# Antibody Fv variants against an Elizabethkingia DUF4377 protein

The surface that the starting antibody Fv covered on its target, a DUF4377 domain-containing protein from Elizabethkingia, consisted mostly of loops. One presented a valine and a phenylalanine, another a proline and a methionine, and neighboring strands contributed aspartates.

Target sequence: MKKFFYLFLTGTFLFTLFISCNRSDNNDRTVEITANVWPTYIEYKNVFGDTVQGIKIKETGSNEWSTIAGISGFQYEEGYEYQIRLLKTYLVNPPMDGSNIDYKLIGVISKTKK

Starting design: VH: QVQLQESGPGLVKPSETLSLTCTVSGGSISDSTFSWGWIRQPPGKGLEWIGSIKYTGSTNYNPSLKSRVTISVDTSKNQFSLKMNSMTAADTAVYYCAREVVLSGSYFGGKIYYLVLYWGQGTLVTVSS VL: QSALTQPPSVSGAPGQRVAISCTGSSANFGGRYAVHWYQQLPRTAPKLLIYGNDKRKSGVPDRFSGSQSGTSASLVITGLQPEDEADYFCQSIDSGGTSLVFGTGTKVTVL

Modelled complex:
């Protein structure tokens, strides 16, 4: 994983994603971003009508906070503000123009108690 | 609380066009989260998806039926509709309207979910001369 | 394309365990394309039972469980009750990645 990022940072930002995107039915597009994480859970109703907890993130370059269900690989603790690095994946051709964004944690930049 | 109700004729002559309407109550058809579908079930048999529509008019159809199916939406009436041309006895079935959802992302483990949340009660359509 | 394959029927006595298999032909079946299960009581519309391979819809008893391995999915009913007598359908996305596809259906009979 870390070797993968360093190779792309040194002149070719064609991550080996093209190699990993050679799966027969999955040509998802990915980008690396940073984001801030709000220190408290946000309650919301999901599509099944259940009240569940989500987290708020603000992507670098955005003026808006977004509530999401979670981030793969992220051990969120309430009471901390975070800055994190994320792999953001745009899933190819979800049916009916469905939501196509997936987040996976690359690393925690900072974790500040609030 | 969301309810779906099919309406339309229960009897259609061979070669004629079926026209069904689904009325949505307890929720808005204009919600971008959902899509709206038609599914049929011949008596004593399995389920066949016909097609779906988003409130924007964007459609997706079962390839085996696509040539004779049109799904449309009327947001002002909170309704969506099915037209199926060239009906035959093989099209006799219970027709269900449906509220569908597509989910993806990290909460869903990178999977794509495409599922039916709510079904109407169904309406029997018989094709007979 | 093709309907997902299910056994036509399974049966068990009250209190017993029954399992219903669902098999798809796509390499993505059960993995990238999640599998969902519906219960259809006699003369009623289907209702969502299990979604995302293994998640119970709110209000569904914990004696219902779903699982997935390879290109096969399973619905298990433990502690079988008379009210579980119904048709059960699996459902996923077809191999083309755009269409809903249902299983052939399984009748559960409680002896």
């Amino acid at each position: 994983m870390k070797k993968f990022f360093y190779l792309f940072l040194t002149g070719t930002f064609l991550f080996t994603l093209f190699i990993s995107c050679n799966r027969s039915d999955n040509n998802d597009r990915t980008v690396e971003i940073t984001a801030n994480v709000w220190p408290t859970y946000i309650e919301y109703k999901n599509v099944f009508g259940d009240t569940v907890q989500g987290i708020k993130i603000k992507e670098t370059g955005s003026n808006e906070w977004s509530t999401i269900a979670g981030i793969s690989g992220f051990q969120y603790e309430e009471g901390y503000e975070y800055q994190i690095r994320l792999l953001k994946t745009y899933l190819v051709n979800p049916p009916m123009d469905g939501s196509n964004i997936d987040y996976k944690l690359i690393g925690v930049i900072s974790k500040t108690k609030k | 609380q969301v309810q779906l109700q099919e309406s339309g004729p229960g009897l259609v002559k061979p070669s004629e066009t079926l026209s069904l309407t689904c009325t949505v109550s307890g929720g808005s058809i204009s919600d971008s989260t959902f899509s709206w579908g038609w599914i049929r079930q011949p008596p004593g048999k399995g389920l066949e998806w016909i097609g779906s529509i988003k409130y924007t008019g964007s459609t997706n159809y079962n390839p085996s039926l696509k040539s004779r199916v049109t799904i449309s939406v009327d947001t002002s009436k909170n309704q969506f509709s099915l037209k199926m041309n060239s009906m035959t006895a093989a099209d006799t079935a219970v027709y269900y309207c449906a509220r569908e959802v597509v989910l993806s992302g990290s909460y869903f483990g990178g999977k794509i979910y495409y599922l039916v949340l709510y079904w109407g009660q169904g309406t029997l359509v018989t094709v007979s001369s | 394309q093709s309907a997902l394959t299910q056994p036509p029927s399974v049966s068990g006595a009250p209190g017993q365990r029954v399992a219903i298999s669902c098999t798809g032909s796509s390499a993505n079946f059960g993995g990238r394309y999640a599998v969902h299960w519906y219960q259809q009581l006699p003369r009623t519309a289907p209702k969502l039972l299990i979604y995302g391979n293994d998640k119970r819809k709110s209000g569904v008893p914990d004696r219902f469980s779903g699982s997935q391995s390879g290109t096969s999915a399973s619905l298990v009913i433990t502690g079988l009750q008379p009210e579980d007598e119904a048709d059960y359908f699996c459902q996923s996305i077809d191999s083309g990645g755009t269409s809903l596809v249902f299983g052939t259906g399984t009748k559960v009979t409680v002896l």

All structures and binding effects described here came from computational prediction, not laboratory measurement. Binder residues carry a VH or VL label and are numbered sequentially along each chain, not by an antibody scheme; unlabeled residues belong to the target. Each variant was made from, and compared with, the best design so far, called the parent.

1. VH Ile53Val, VH Leu117Phe and VL Ser58Gly changed residues that had grazed Met96, rested on Phe48 and met Asp50, respectively. Against the parent, the trio likely lost on predicted binding. No reliable pose emerged, so the loss could not be traced to a particular contact.

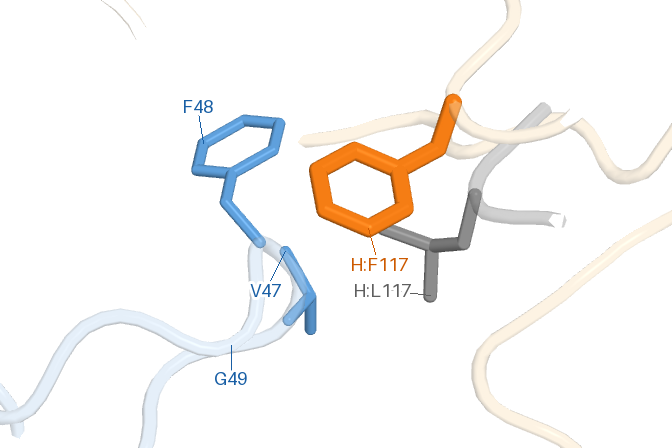
VH Leu117Phe near Val47, Phe48 and Gly49, with the old side chain gray, the new one orange and target residues blue. These views use one predicted model apiece and draw its polar contacts as dashes; the discussion ignores those that don't recur across predictions.

2. VH Lys54Arg replaced a CDR-H2 lysine that lay against Met96. The variant's modelled engagement with the target likely remained steady, and the parent was kept. The pose shifted, but arginine still met Met96, suggesting that either long, positive side chain could flank the methionine.

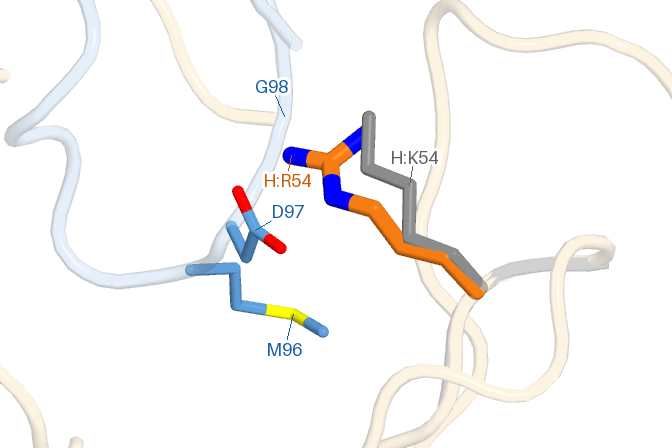
VH Lys54Arg near Met96, Asp97 and Gly98, with the parent overlaid on the new pose.

3. VH Ser106Arg altered a CDR-H3 serine that touched Ile71 and Ser72, hydrogen-bonded to the Gly70 backbone and bonded through its own backbone to Asp102. With this edit, predicted binding went down. The variant could not be placed with confidence; arginine may have been too large for this close-fitting site.

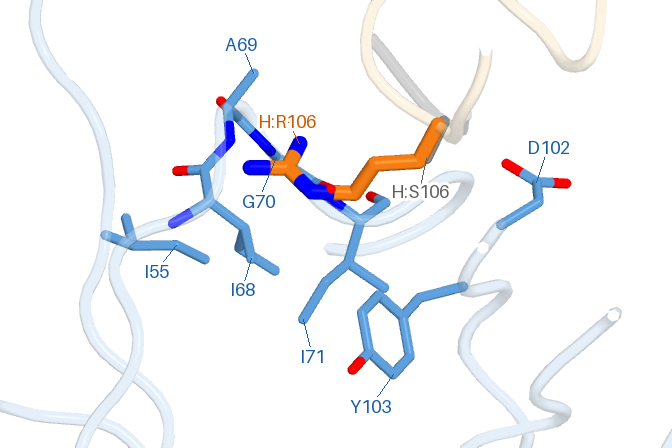
VH Ser106Arg overlaid on the parent's pose near Gly70, Ile71 and Asp102.

4. VL Ile93Thr made a CDR-L3 position with no lasting target contact more polar. The edit was classed as affinity-reducing in the prediction. No dependable pose resulted, and the contacts did not explain the loss.

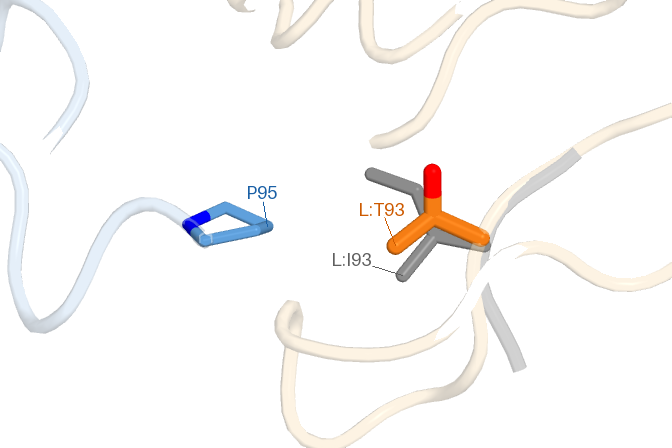
VL Ile93Thr overlaid on the parent's pose near Pro95.

5. VH Ser106Gly removed the side chain that bonded to the Gly70 backbone. For this binder, the edit was predicted to hinder binding, and the pose became uncertain. Since arginine had also lost, the site seemed to suit a small side chain able to hydrogen-bond. Glycine may also have loosened the loop.

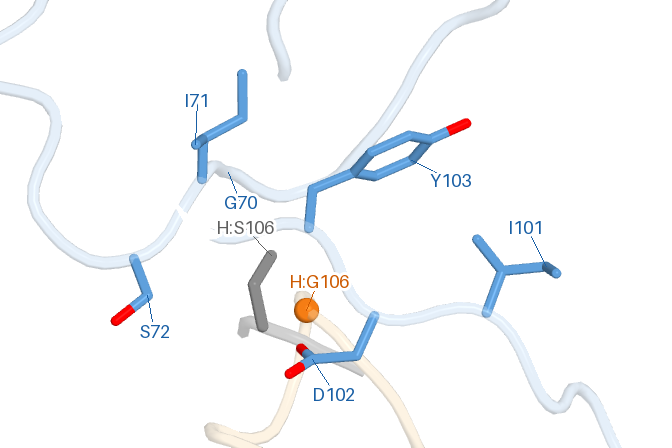
VH Ser106Gly overlaid on the parent's pose near Gly70, Ser72 and Asp102.

6. VH Val101Phe, VH Gly105Lys and VL Arg32Val changed marginal contacts: the first position had brushed Val47, the second Leu91, Ile101 and Asp102, and the third Asn26. Against the parent, the set likely lost on computed binding. No trustworthy pose was found. Added bulk in CDR-H3 was a possible cause, though no edit was isolated.

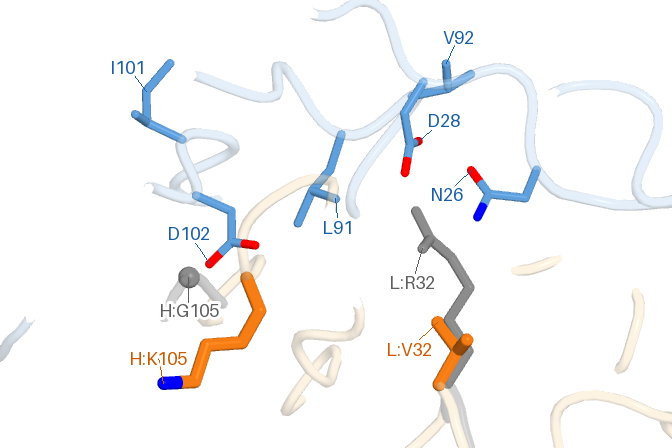
VH Gly105Lys and VL Arg32Val overlaid on the parent's pose near Asn26, Leu91 and Asp102.

7. VL Arg32Asn put a shorter, neutral residue in place of the CDR-L1 arginine that skimmed Asn26. Predicted engagement likely intensified, and this variant became the parent. The asparagine made no steady contact, but the pose shifted: VH Leu103 reached Asn100 and VH Ser104 hydrogen-bonded to Asn93 and Asn100, while VL Leu48 left Phe48. The benefit therefore appeared indirect, through a better-seated CDR-H3.

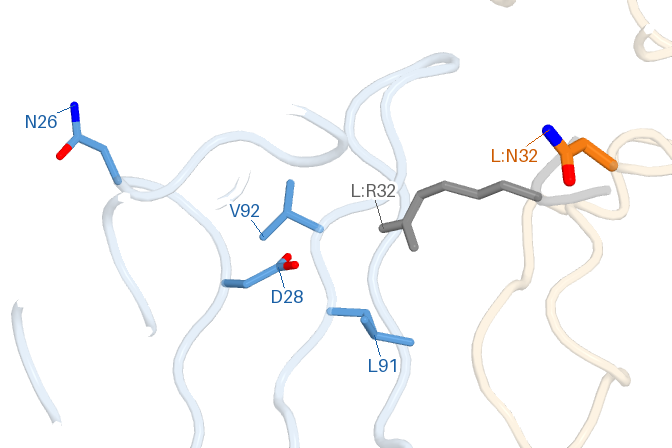
VL Arg32Asn with Asn26, Asp28, Leu91 and Val92.

8. VH Leu117Ala shortened a CDR-H3 leucine resting on Phe48. With this change, expected binding went down. Alanine still touched Phe48, and VH Val101 and VL Leu48 closed in on the ring, but VH Phe108 left it and VH Leu103 lost Asn100. The rearrangement probably could not replace leucine's larger nonpolar surface.

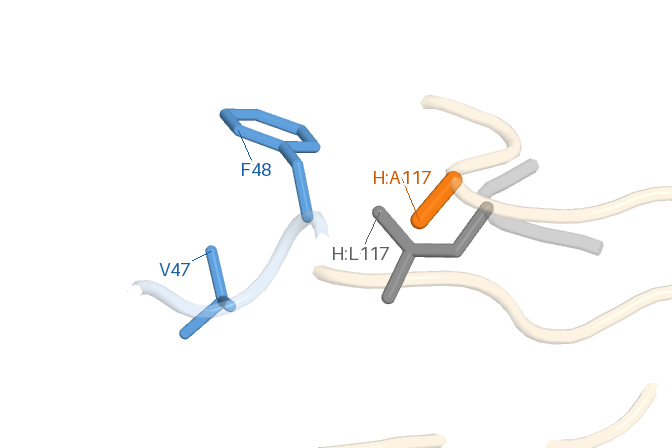
VH Leu117Ala beside Val47 and Phe48.

9. VL Tyr51Gly stripped away a framework side chain that lay against Phe48 and hydrogen-bonded to Asp50. The prediction classed it as affinity-reducing. The Fv adopted a different pose, with the glycine only grazing Met96, which suggested that the tyrosine's ring and hydroxyl had helped orient the binder.

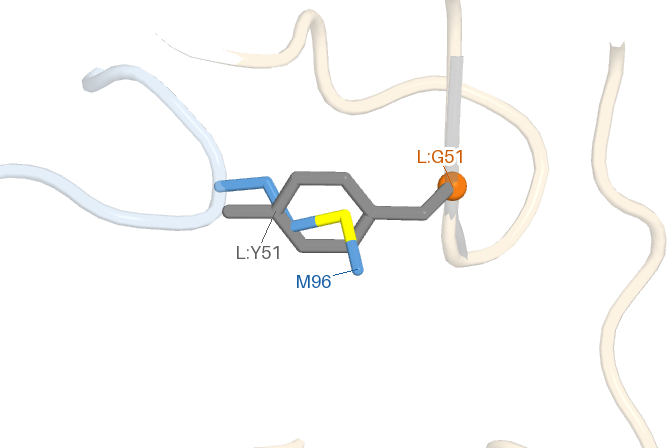
VL Tyr51Gly near Met96, with the parent overlaid on the new pose.

10. VH Val102Tyr enlarged a CDR-H3 residue that touched Asn93 and Pro95 and bonded through its backbone to Asn93. The edit was predicted to help binding and was carried forward. Tyrosine spanned Asn93, Pro94 and Pro95, and its backbone bonded to Asn100. Aromatic rings pack well against proline, which plausibly contributed. Elsewhere, VH Lys54 and VH Thr56 gained hydrogen bonds to Asp97, while VH Ser104 lost its bond to Asn93.

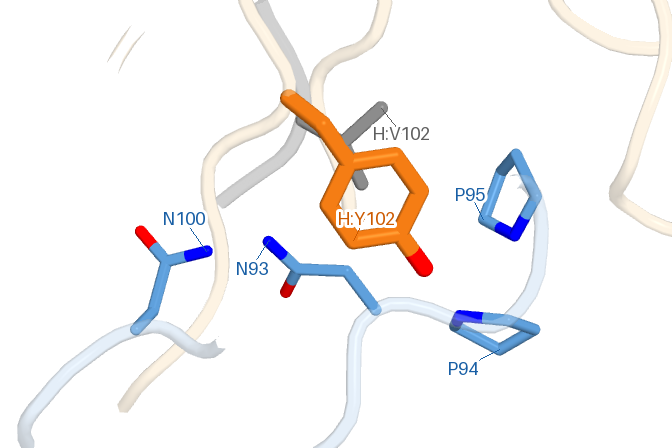
VH Val102Tyr beside Asn93, Pro94, Pro95 and Asn100.

11. VH Ser35Asn in CDR-H1 came with VH Ser52Glu and VH Lys54Arg in CDR-H2. All the old residues touched Met96, and the lysine also met Asp97 and bonded to its backbone. Against the parent, the combination likely won on predicted binding, and it became the new parent. The new residues all kept Met96, and arginine added Gly98 and a salt bridge to Asp97. Charge pairing and a fuller pocket around methionine may both have helped. No edit could take sole credit, and arginine alone had only tied in variant 2.

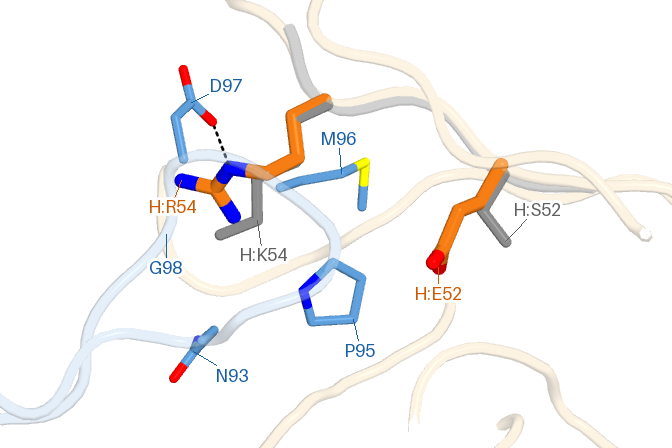
VH Lys54Arg and VH Ser52Glu near Met96, Asp97 and Gly98.

12. VL Ile93Val trimmed the CDR-L3 isoleucine, which still had no stable target contact. Modelled engagement likely remained steady, and the parent was retained. Valine made no lasting contact either. Its tolerance, where the similarly sized threonine had lost, hinted at a nonpolar role within the Fv.

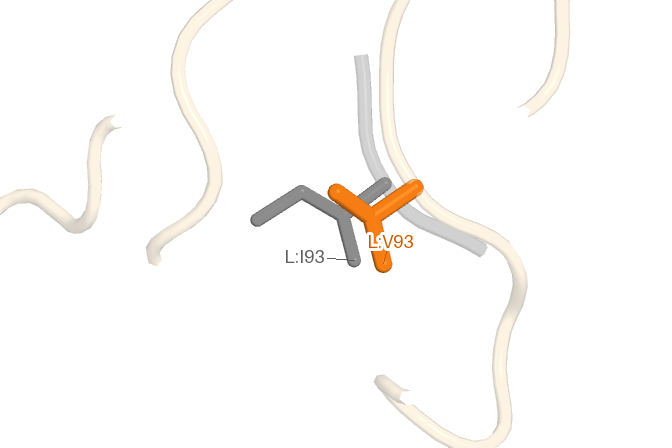
VL Ile93Val, with no target residue near enough to show.

13. VH Glu52Trp, VH Tyr102Leu and VH Leu103Phe replaced residues lying against Met96, the Asn93 to Pro95 stretch and Phe48, respectively. With these edits, predicted binding went down sharply. In a shifted pose, tryptophan touched Pro95 and Met96, leucine met Asn93 and Met96 but neither proline, and phenylalanine made only glancing contacts. The VH Arg54 salt bridge also disappeared. A disrupted fit around the proline-bearing loop seemed the likely cause.

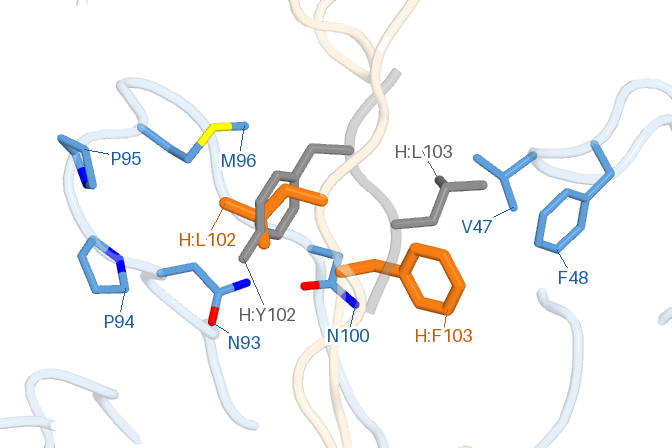
VH Tyr102Leu and VH Leu103Phe near Phe48, Asn93, Pro95 and Met96.

14. VH Leu103Phe alone exchanged the leucine on Phe48 for an aromatic residue. Its predicted classification was affinity-neutral, and the parent stayed. Phenylalanine kept Phe48 and reached Asn100, so a larger nonpolar group apparently fitted. The loss in variant 13 thus probably arose from the other edits or from their combination with this one.

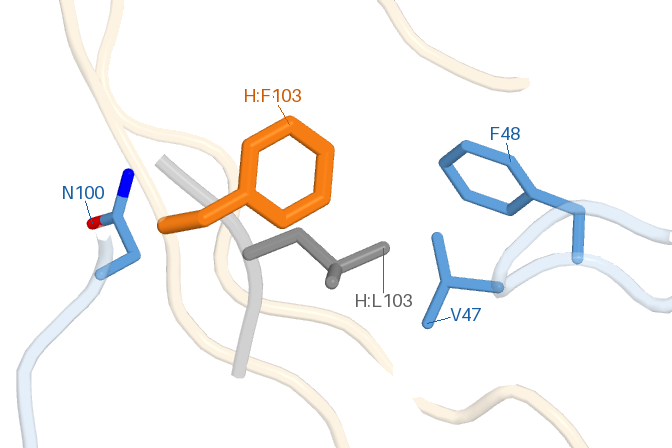
VH Leu103Phe beside Val47, Phe48 and Asn100.

15. VH Leu103Ala cut the same Phe48 partner back to a methyl group. For this binder, the edit greatly hindered computed binding. Alanine scarcely reached Phe48, and the pose moved. Other CDR-H3 residues met the ring, but VH Tyr102 lost Pro94 and VH Ser58 lost Met96. Nonpolar bulk here seemed to support the fit on both target loops.

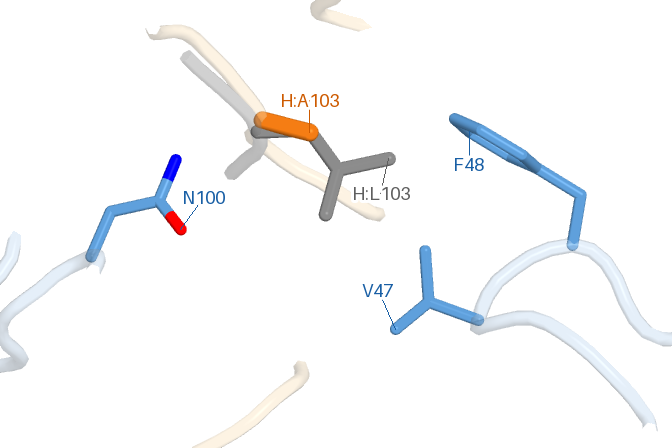
VH Leu103Ala beside Val47, Phe48 and Asn100.

16. VH Glu52Arg, VH Tyr102Ile and VL Ser58Trp changed a Met96 partner, the ring over the prolines and a CDR-L2 serine that brushed Asp50. Against the parent, they likely lost heavily on predicted binding. No credible pose remained. Charge reversal, loss of the ring or tryptophan's bulk could each have contributed.

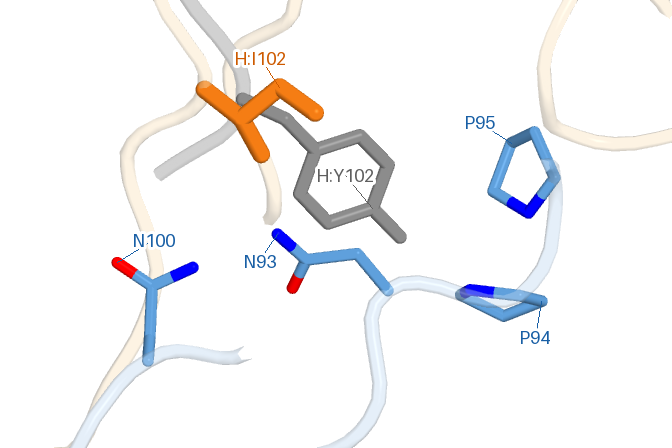
VH Tyr102Ile overlaid on the parent's pose near Asn93, Pro94, Pro95 and Asn100.

17. VH Asn60Gly removed a CDR-H2 side chain that sat against Pro95 and Met96. The variant's modelled engagement likely faded. Glycine hardly reached Met96, and VH Ser58 lost that contact too, suggesting that asparagine had formed part of the wall around the methionine.

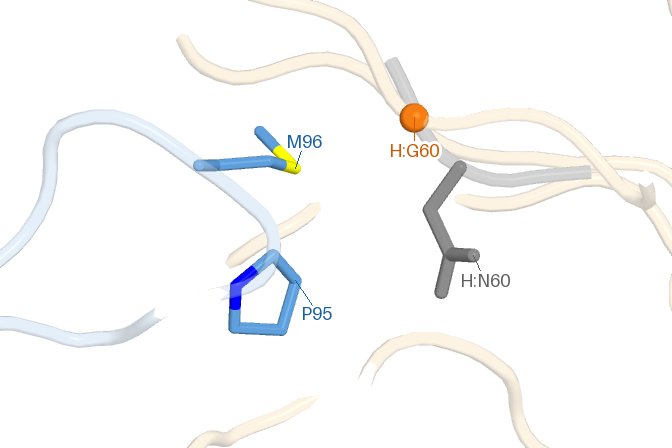
VH Asn60Gly beside Pro95 and Met96.

The best design overall was variant 11, carrying VH Ser35Asn, VH Ser52Glu, VH Lys54Arg, VH Val102Tyr and VL Arg32Asn. Its predicted binding was far better than the starting design's, and its interface was modelled with moderate confidence.

Final design: VH: QVQLQESGPGLVKPSETLSLTCTVSGGSISDSTFNWGWIRQPPGKGLEWIGEIRYTGSTNYNPSLKSRVTISVDTSKNQFSLKMNSMTAADTAVYYCAREVYLSGSYFGGKIYYLVLYWGQGTLVTVSS VL: QSALTQPPSVSGAPGQRVAISCTGSSANFGGNYAVHWYQQLPRTAPKLLIYGNDKRKSGVPDRFSGSQSGTSASLVITGLQPEDEADYFCQSIDSGGTSLVFGTGTKVTVL

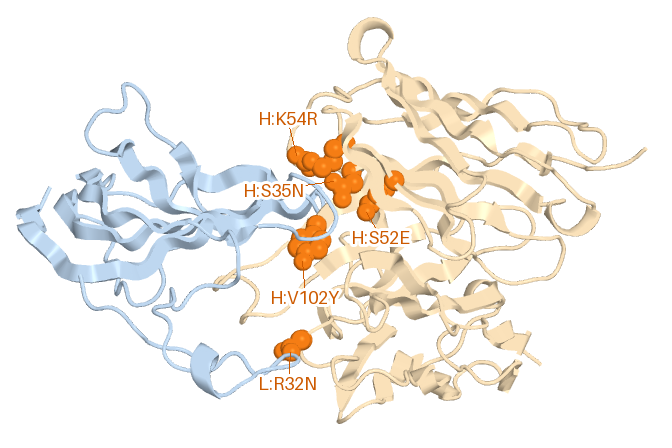
The final complex, with the target pale blue, the binder pale orange and side chains that differ from the start as orange spheres.

The predictions favored a binder that held both Phe48 and the loop from Asn93 to Gly98. Phe48 called for sizeable nonpolar partners: leucine or phenylalanine at VH 103, leucine at VH 117 and tyrosine at VL 51, which also bonded to Asp50. The loop was best served by VH Tyr102 over its prolines and by VH Asn35, VH Glu52, VH Arg54 and VH Asn60 together around Met96, with the arginine paired to Asp97. Small, polar serine was preferred at VH 106 and, away from steady contact, asparagine at VL 32 and a branched nonpolar residue at VL 93. The changes to avoid were cutting contact residues back to alanine or glycine, placing arginine at VH 106, and replacing VH Glu52 and VH Tyr102 together, which accompanied a large predicted loss in both combinations tried.